Target, a DUF2513 domain-containing protein from Brucella: MKLEIDLMRDLLLHIEESASDPISSLTDIVIPSWSKEQIDYHVLQAQEAGFLQAHIDTMPMPEDPMRIEVHYEVMRLTFAGHEFLSAIRQPKHWKVIKSGAKGLGLASLSAIGSFAQAYAKSQIEKHFGVQI

Parent antibody Fv, heavy chain (H:) then light chain (L:): VH: EVQLVQSGAEVKKPGESLKISCKGSGYKFSKSTISWVRQMPGKGLEWMGFIYARYDTENYAPSFQGQVTISADKSISTAYLQWSSLKASDTAMYYCARLSQSGHRFYLDSWGQGTLVTVSS VL: DIQMTQSPSSLSASVGDRVTITCRASQSIYSYLAWYQQKPGKAPKLLIYAASSLQSGVPSRFSGSGSGTDFTLTISSLQPEDFATYYCQQDYDYPATFGQGTKVEIK

This is the structural model for those sequences.
Amino acid sequence: MKLEIDLMRDLLLHIEESASDPISSLTDIVIPSWSKEQIDYHVLQAQEAGFLQAHIDTMPMPEDPMRIEVHYEVMRLTFAGHEFLSAIRQPKHWKVIKSGAKGLGLASLSAIGSFAQAYAKSQIEKHFGVQI
Amino acid sequence: EVQLVQSGAEVKKPGESLKISCKGSGYKFSKSTISWVRQMPGKGLEWMGFIYARYDTENYAPSFQGQVTISADKSISTAYLQWSSLKASDTAMYYCARLSQSGHRFYLDSWGQGTLVTVSS
Amino acid sequence: DIQMTQSPSSLSASVGDRVTITCRASQSIYSYLAWYQQKPGKAPKLLIYAASSLQSGVPSRFSGSGSGTDFTLTISSLQPEDFATYYCQQDYDYPATFGQGTKVEIK
Repeated sequence: MKLEIDLMRDLLLHIEESASDPISSLTDIVIPSWSKEQIDYHVLQAQEAGFLQAHIDTMPMPEDPMRIEVHYEVMRLTFAGHEFLSAIRQPKHWKVIKSGAKGLGLASLSAIGSFAQAYAKSQIEKHFGVQI
Repeated sequence: EVQLVQSGAEVKKPGESLKISCKGSGYKFSKSTISWVRQMPGKGLEWMGFIYARYDTENYAPSFQGQVTISADKSISTAYLQWSSLKASDTAMYYCARLSQSGHRFYLDSWGQGTLVTVSS
Repeated sequence: DIQMTQSPSSLSASVGDRVTITCRASQSIYSYLAWYQQKPGKAPKLLIYAASSLQSGVPSRFSGSGSGTDFTLTISSLQPEDFATYYCQQDYDYPATFGQGTKVEIK
């Protein structure tokens, strides 16, 4: 299963938007244009990256042990999840970041996050004429 | 009742720009996606890409990346397909289609009537 | 990219015939397959989704089957209005590729 950075961004945006109620949790996230398997994989990746406060269980499917069944309760984004999202939230910035990440062959969330943070810093310095 | 209404047929010359439209009604435009599909004369269907207007997320098939721009204006429930410089090989029928409202699927459950684009010198 | 290969490219049949069209994916797409019908000069119309689920308003003579890599669209008793081109599409991964189409013609 391939990491889709557009799905990761939309997943984090969806969780942020949906998790305003501190009591509720998300158990079957639907994001248009993405399969259940893709969404489940990205929930796992986001938790491994430390972006989610969630409970996640995985198990082999009874009828096809080569497939996994994923059960999750996503409560909210962590601080790290919010920081990552802040760098990629703006659509015009995201278009630049995703193009640059593809051009550089960045394949991990850590590498993409570092690239996005560097881009955000350069935009702050350019806009305000200061060095951070 | 879901409807997708596309802009009318276009006759253009190579090098000209063009922006065609697809207006959606009968559903929440910002909560679904619009895909664009090309059909060259006498040929099959080619998926070009999508726009998810809620987060301004766009995605392209590799052969269309950098060749067209897909965009949306959710205030008027309209998706767009745009060329900065048309080629004769862009002559085709272009459909917009709505992604299914069933969760975890992206098959196309409603289609626009099509926009014929003819590019000739 | 996932290639979708339809067979046959065209066929001739008579009204009342049982027609079978196949679609093969270059990798497993589980049940993420849709079938569309397109008549000349018209937009495609969704027939089958999730490999075997019939879209609302589609006649019950249309059925879909298969999972993994091999899929079949069956028209149990061909009607005059069924002469069209049929396309499969995978909706598992981007780009959401179509098969090349199967033209069903009057014999």

Where does the antibody sit? It covers a patch built from helices and loops. Helical residues include Asp6, Arg9, Asp10, Leu13 and Glu17, then Lys36 to Ile39, then Pro91, Lys95 and Lys98. The loop from Asp28 to Ser35 runs through the middle, with Pro32 and Trp34 exposed. Acidic, basic and greasy surfaces therefore lie side by side.

Binder residues carry H: or L:, and target residues have no prefix. Numbering is sequential along each chain, not an antibody scheme. Structures and effects alike are computed from modelled interfaces; nothing here is measured by experiment. Each round tests substitutions on the parent sequence, meaning the best design so far.

## Round 1: H:52 and H:55

What happens when two CDR-H2 tyrosines change together, H:Tyr52Trp and H:Tyr55Asp?

Prediction: The double variant is expected to be a far weaker binder, so the parent sequence stays. In the parent, H:Tyr52 lies against Pro32, while H:Tyr55 covers Asp10 and Leu13 and hydrogen-bonds to Glu17. The model finds no reliable placement for either new side chain. Asp55 probably suffers from bringing negative charge towards Asp10 and Glu17, but the pair doesn't show which change matters more.

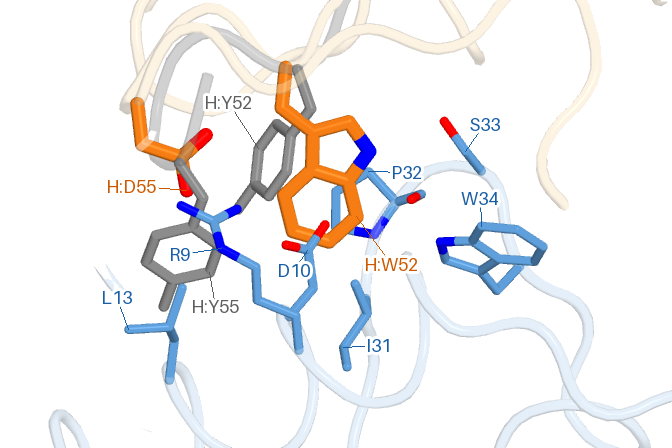
H:Tyr55Asp and H:Tyr52Trp laid onto the earlier design's pose, near target Arg9, Asp10, Leu13, Ile31, Pro32, Ser33 and Trp34; old side chains are gray, new ones orange and target residues blue. In every panel, a dashed line is a polar contact in that particular model; the text follows the consensus of the predictions, so the two can differ.

## Round 2: H:54 and H:106

How does the parent respond to H:Arg54Lys in CDR-H2 combined with H:Phe106His in CDR-H3?

Prediction: This pair is predicted to strengthen binding, and both substitutions are carried forward. Lys54 keeps the salt bridge that Arg54 made with Glu17. Phe106 rests on Ser33 and Trp34; His106 rests on Trp34 and Ser35. Elsewhere, L:Tyr32 gains a hydrogen bond to the backbone of Lys36, and L:Tyr94 now touches Glu4. Histidine may suit this mixed surface because it is both aromatic and polar, though the credit can't be divided.

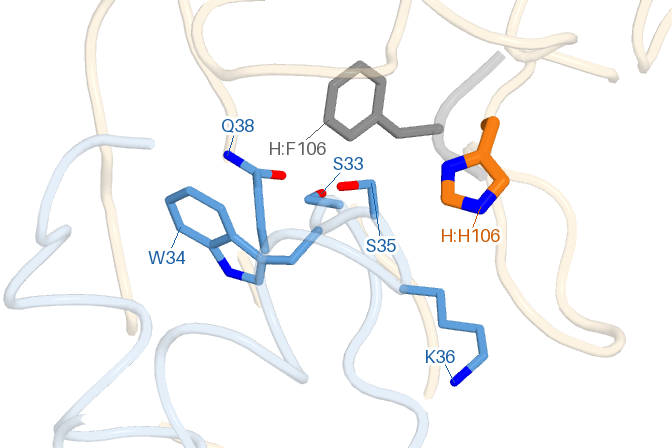
H:Phe106His with target Ser33, Trp34, Ser35, Lys36 and Gln38.

## Round 3: H:56 and H:57

Can CDR-H2 take larger, uncharged side chains in H:Asp56Leu and H:Thr57Tyr?

Prediction: The variant is much less likely to bind, by the model, and the parent sequence is kept. Asp56 contacts Pro91 and forms a salt bridge with Lys95. Thr57 sits against Asp6 and Asp10, with hydrogen bonds to Arg9 and Asp10. Neither replacement has a trustworthy modelled position. A likely contributor is leucine's lack of charge to pair with Lys95, but tyrosine's extra bulk could matter as much.

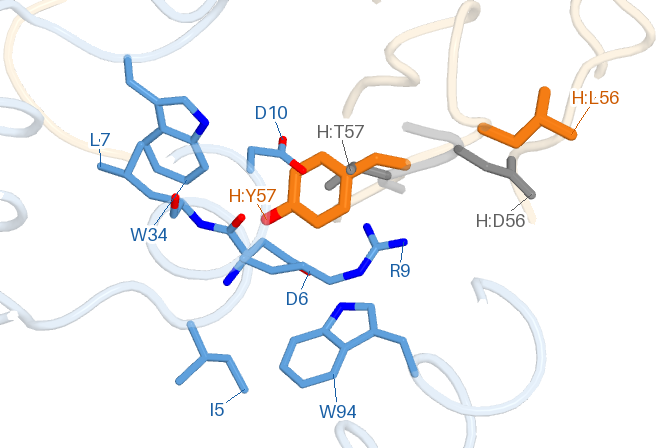
H:Thr57Tyr and H:Asp56Leu laid onto the earlier design's pose, near target Ile5, Asp6, Leu7, Arg9, Asp10, Trp34 and Trp94.

## Round 4: H:52 and L:30

What if aspartate replaces a tyrosine in each chain, through H:Tyr52Asp in CDR-H2 and L:Tyr30Asp in CDR-L1?

Prediction: Together these are expected to hurt badly, and neither is kept. Tyr52 covers Pro32, and L:Tyr30 lies on Arg67. The model can't place either aspartate with confidence. At H:52, a small charged group probably can't replace an aromatic ring against proline. At L:30, opposite charge near Arg67 evidently doesn't rescue the pair.

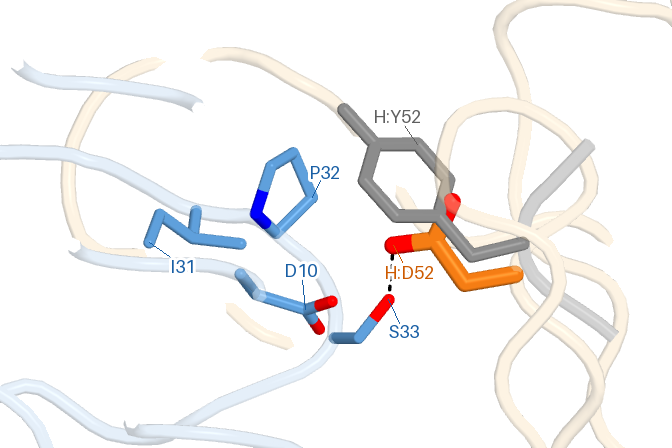
H:Tyr52Asp with target Asp10, Ile31, Pro32 and Ser33.

## Round 5: H:52 and L:94

Does a longer acid do the job at H:52, in H:Tyr52Glu, when CDR-L3 also changes by L:Tyr94Asn?

Prediction: The double variant is predicted to bind more weakly, leaving the parent sequence in place. Glu52 reaches Ser33, touching it and forming a hydrogen bond, but gives up Pro32 and lies near Asp10, where like charges probably repel. L:Tyr94 leaves Glu4 and Trp34; its replacement, Asn94, makes only a backbone hydrogen bond to Lys2. H:Glu58 gains a salt bridge with Lys95 as H:Asp56 loses one. The two substitutions remain tangled.

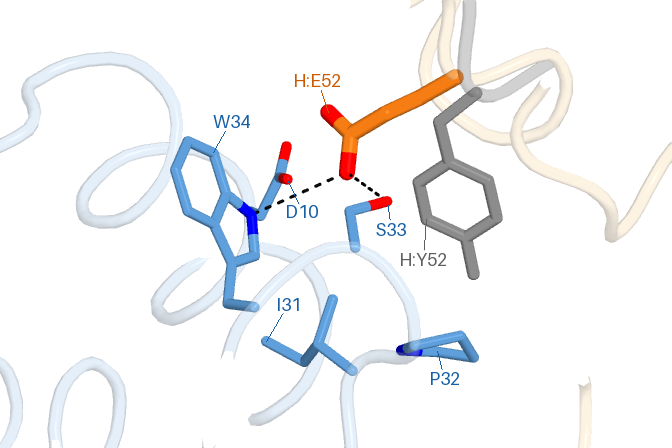
H:Tyr52Glu with target Asp10, Ile31, Pro32, Ser33 and Trp34.

## Round 6: H:106

How does H:Tyr106 compare with histidine in CDR-H3, as the single substitution H:His106Tyr?

Prediction: It is expected to bind about as well as the parent sequence, which is retained. His106 rests on Trp34 and Ser35. Tyr106 instead contacts Pro32 and Trp34 and hydrogen-bonds to the backbone of Ile31. H:Glu58 also gains salt bridges with Lys95 and Lys98. These additions look favorable, so the contacts don't explain why there is no overall gain.

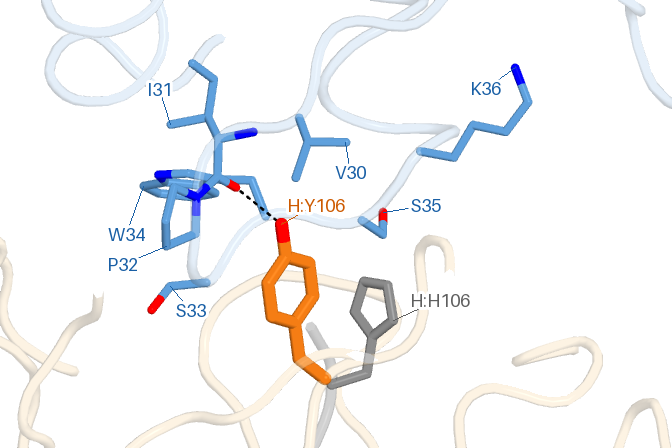
H:His106Tyr with target Val30, Ile31, Pro32, Ser33, Trp34, Ser35 and Lys36.

## Round 7: H:58

What does shortening an acid in CDR-H2 do, with H:Glu58Asp alone?

Prediction: This variant is more likely to bind, by the model, and Asp58 joins the parent sequence. Glu58 touches Lys95 and makes a backbone hydrogen bond to Lys98. Asp58 keeps that backbone bond and adds salt bridges with both lysines. The better charge pairing is the probable reason for the gain.

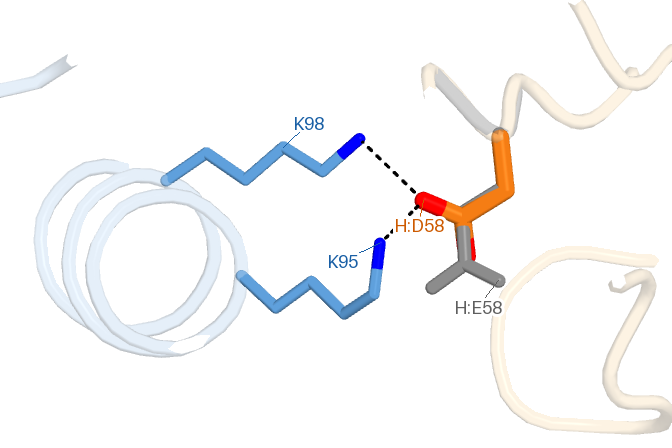
H:Glu58Asp with target Lys95 and Lys98.

## Round 8: H:52 and H:99

What follows from H:Tyr52Leu in CDR-H2 together with H:Leu99Ser in CDR-H3?

Prediction: The pair is predicted to weaken binding, and the parent sequence stands. Leu52 still covers Pro32, but Ser99 holds no lasting contact where Leu99 touched Pro32 and Ser33. H:Tyr55 also loses its hydrogen bond to the backbone of His14, and L:Tyr94 leaves Glu4, while H:Gln65 gains a hydrogen bond to Lys102. Lost greasy surface at H:99 may be part of the cause; lost aromaticity at H:52 may be another.

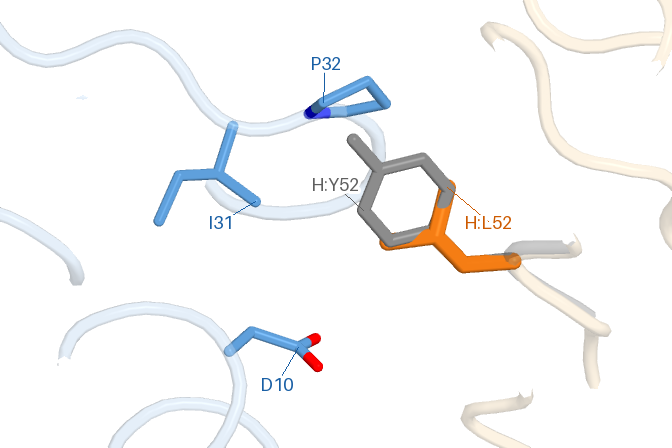
H:Tyr52Leu with target Asp10, Ile31 and Pro32.

## Round 9: H:33 and H:56

How do H:Thr33Val in CDR-H1 and H:Asp56Glu in CDR-H2 behave as a pair?

Prediction: No real change is expected in binding, so neither substitution is adopted. Thr33 hydrogen-bonds to Ser33, whereas Val33 lies on Pro32. Glu56 keeps Pro91 but loses the backbone hydrogen bond to Lys95. In the light chain, L:Tyr30 gains a hydrogen bond to Arg67, while L:Tyr32 gives up Ser35 and Glu37. Gains and losses may simply offset each other.

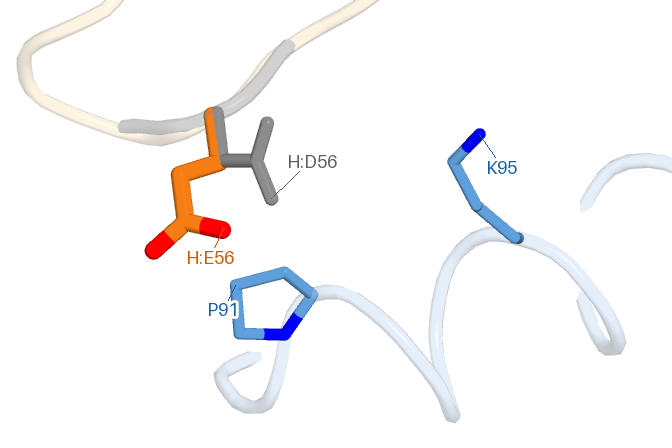
H:Asp56Glu with target Pro91 and Lys95.

## Round 10: H:50

Is there room for a larger aromatic ring in CDR-H2, by H:Phe50Trp?

Prediction: The variant is expected to be a far weaker binder, and Phe50 stays. Both side chains touch Ser33 and Trp34, and the only listed loss is L:Tyr32 against Ser35. That doesn't account for so large a drop. Tryptophan's greater size may strain the fit, but this is only an inference.

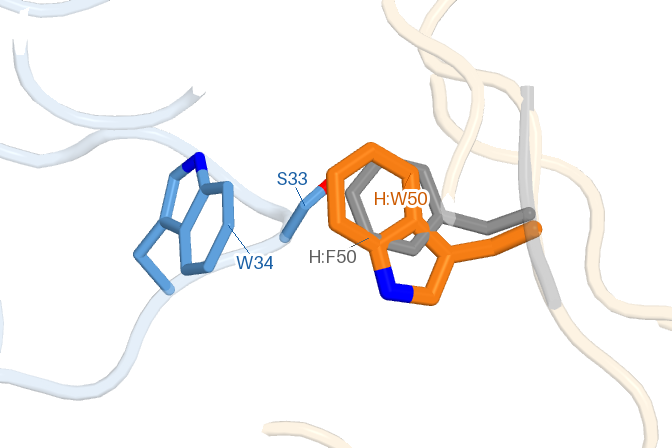
H:Phe50Trp with target Ser33 and Trp34.

## Round 11: H:55

What does the hydroxyl of H:Tyr55 contribute, as tested by H:Tyr55Phe?

Prediction: Removing it is predicted to leave binding about level, and the parent sequence keeps tyrosine. Phe55 loses hydrogen bonds to Glu17 and the backbone of His14, along with contact to His14. It still covers Asp10 and Leu13 and keeps its backbone hydrogen bond to Arg9. The aromatic ring therefore probably matters more than the hydroxyl.

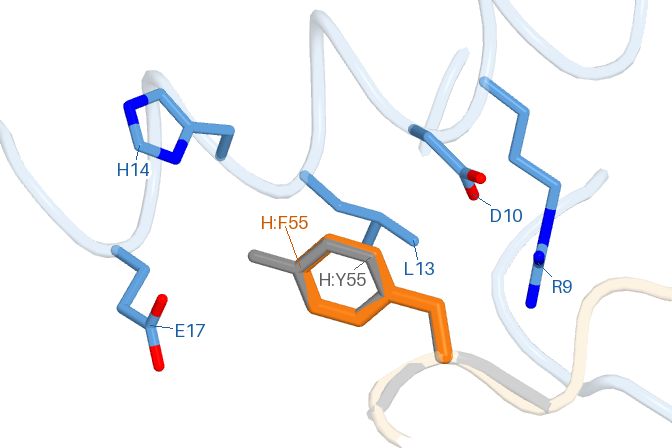
H:Tyr55Phe with target Arg9, Asp10, Leu13, His14 and Glu17.

## Round 12: L:30

How much does the CDR-L1 ring over Arg67 count, when L:Tyr30Ser removes it?

Prediction: The model expects little difference, and tyrosine remains. Ser30 has no lasting contact with the target, and H:Leu99 also loses its touch on Ser33. Tyr30's contact with Arg67 thus appears to add little, perhaps because it lies at the margin of the interface.

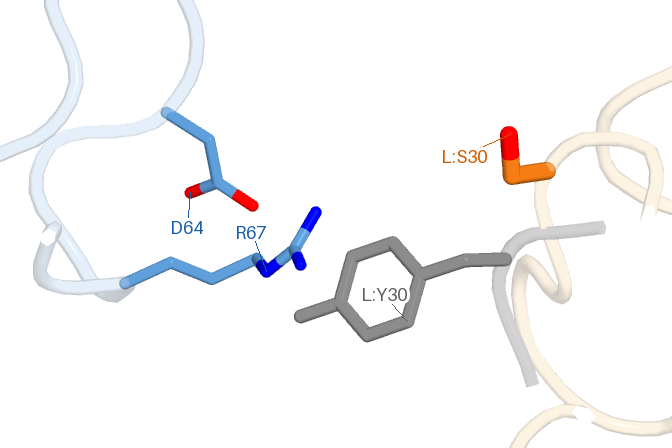
L:Tyr30Ser with target Asp64 and Arg67.

## Round 13: L:32

Can a positive charge stand in for an aromatic ring in CDR-L1, through L:Tyr32Lys?

Prediction: Binding is expected to be about unchanged, and the parent sequence is not updated. Tyr32 touches Ser35 and Glu37 and hydrogen-bonds to Glu37; Lys32 makes a salt bridge with Glu37 instead. L:Tyr94 shifts from Glu4 to Ser33, and L:Tyr92 loses a backbone hydrogen bond to Ser35. The new charge pair probably compensates for what is lost.

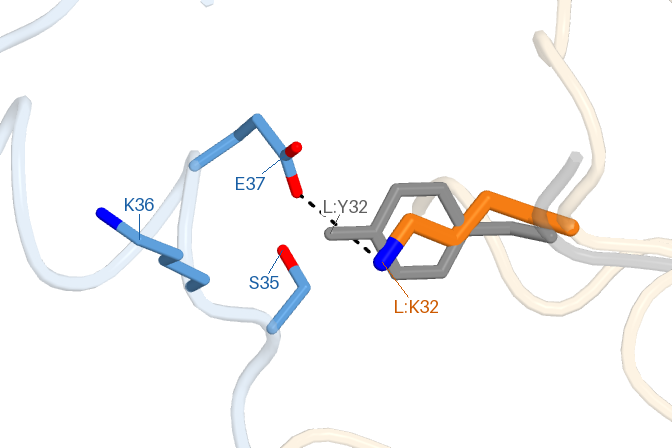
L:Tyr32Lys with target Ser35, Lys36 and Glu37.

## Round 14: H:59 and H:104

What is the joint effect of H:Asn59Arg in CDR-H2 and H:His104Ser in CDR-H3?

Prediction: The two are expected to hurt severely, so both are dropped. Arg59 swaps a hydrogen bond to Asp6 for a salt bridge with Glu4 and contact with Trp34. His104 hydrogen-bonds to Asp28 and covers Asp28, Val30 and Lys36; Ser104 only grazes Val30. L:Tyr92 and L:Tyr94 lose contacts too. Serine is probably too small to fill histidine's place, though the blame can't be assigned to it alone.

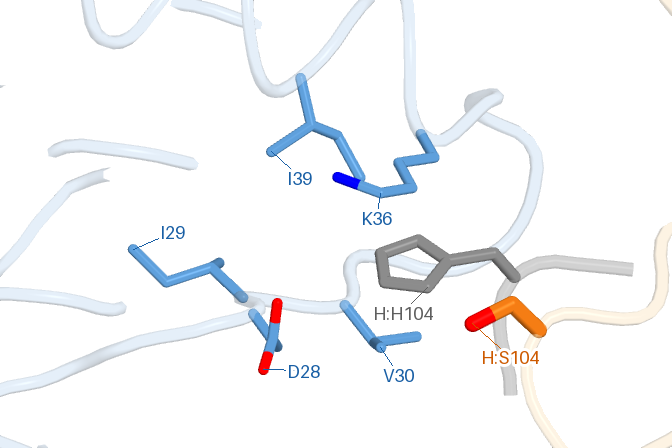
H:His104Ser with target Asp28, Ile29, Val30, Lys36 and Ile39.

## Round 15: H:56 and L:96

What does H:Asp56Glu do when paired with L:Ala96Ser in CDR-L3?

Prediction: The variant is expected to be a stronger binder, and both substitutions enter the parent sequence. Glu56 keeps Pro91 but loses the backbone hydrogen bond to Lys95. Position L:96 has no lasting target contact before or after. L:Tyr30 gains a hydrogen bond to Arg67, and H:Thr33 loses one to Ser33. These contacts don't clearly explain the improvement, and neither substitution can claim it.

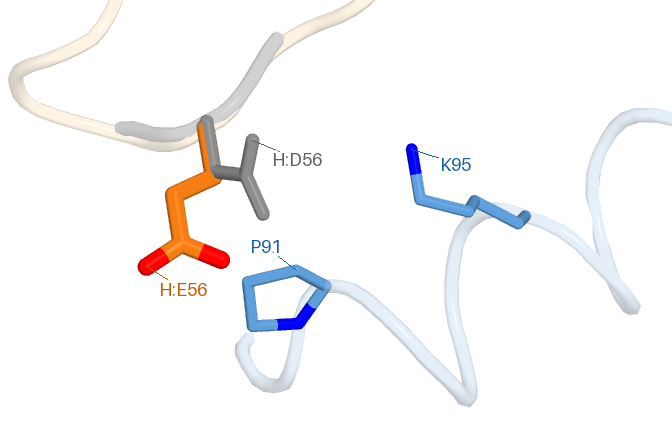
H:Asp56Glu with target Pro91 and Lys95.

## Round 16: H:52 and L:93

Are two polar groups needed, or can H:Tyr52Phe in CDR-H2 and L:Asp93Thr in CDR-L3 replace them?

Prediction: The pair is predicted to bind about as tightly as the parent sequence, which stays as it is. Phe52 retains Pro32 and adds Asp10, and Thr93 preserves the hydrogen bond to Gln38. Smaller contacts come and go around them. An aromatic ring at H:52 probably supplies most of what Pro32 needs.

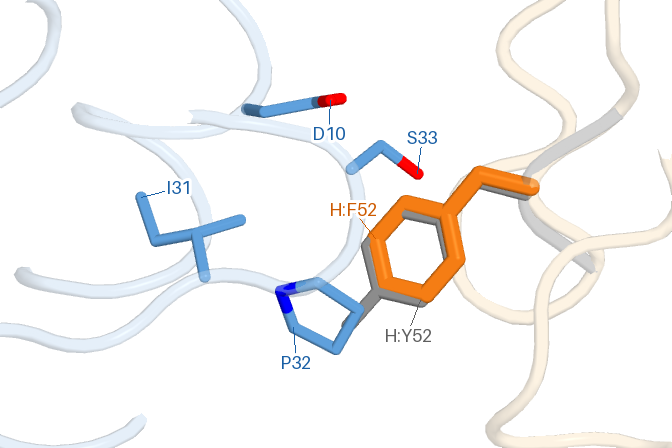
H:Tyr52Phe with target Asp10, Ile31, Pro32 and Ser33.

## Round 17: H:58 and H:106

What happens when H:Asp58Glu restores the longer acid and H:His106Tyr changes CDR-H3 as well?

Prediction: Together they are less likely to bind, by the model, and neither is kept. Glu58 holds its salt bridge with Lys95 but loses the one with Lys98. Tyr106 still covers Pro32, Ser33 and Trp34, and adds hydrogen bonds to the backbone of Ile31 and Trp34. Since Tyr106 alone was neutral in an earlier background, the weaker charge pairing at H:58 is the likelier cause, though not a proven one.

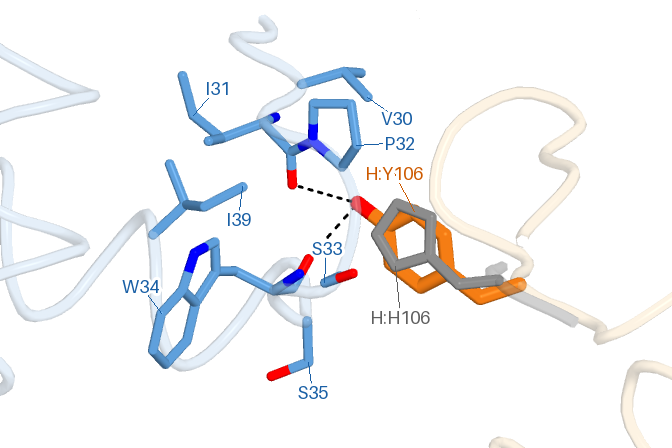
H:His106Tyr with target Val30, Ile31, Pro32, Ser33, Trp34, Ser35 and Ile39.

## The overall best

Which design leads? It is the parent sequence as it stands after Round 15, carrying H:Arg54Lys, H:Glu56 in place of Asp56, H:Glu58Asp, H:Phe106His and L:Ala96Ser. It is predicted to bind far more tightly than the starting antibody.

Final design, heavy chain then light chain: VH: EVQLVQSGAEVKKPGESLKISCKGSGYKFSKSTISWVRQMPGKGLEWMGFIYAKYETDNYAPSFQGQVTISADKSISTAYLQWSSLKASDTAMYYCARLSQSGHRHYLDSWGQGTLVTVSS VL: DIQMTQSPSSLSASVGDRVTITCRASQSIYSYLAWYQQKPGKAPKLLIYAASSLQSGVPSRFSGSGSGTDFTLTISSLQPEDFATYYCQQDYDYPSTFGQGTKVEIK

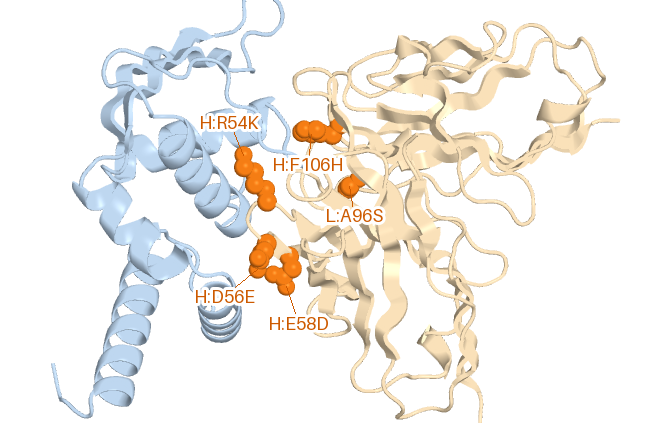
The whole final complex, with the target pale blue, the binder pale orange and the side chains that differ from the start shown as orange spheres.

## What this target wants

What should a binder offer this site? The predictions favor an aromatic centre in CDR-H2. Phenylalanine is preferred to tryptophan at H:50, and tyrosine or phenylalanine serves at H:52 and H:55. Acids at H:52 appear only in weaker pairs, so they are best avoided near Asp10.

Charge should answer charge. Either basic residue at H:54 pairs with Glu17, and aspartate at H:58 is favored over glutamate opposite Lys95 and Lys98. An acid at H:56 looks sensible, while leucine there failed only alongside a change at H:57.

In CDR-H3, histidine or tyrosine suits H:106 beside Trp34. Keeping leucine at H:99 and histidine at H:104 is prudent, though their replacements were tested only in pairs. The light chain seems more forgiving: L:30 accepts serine, and L:32 accepts lysine facing Glu37.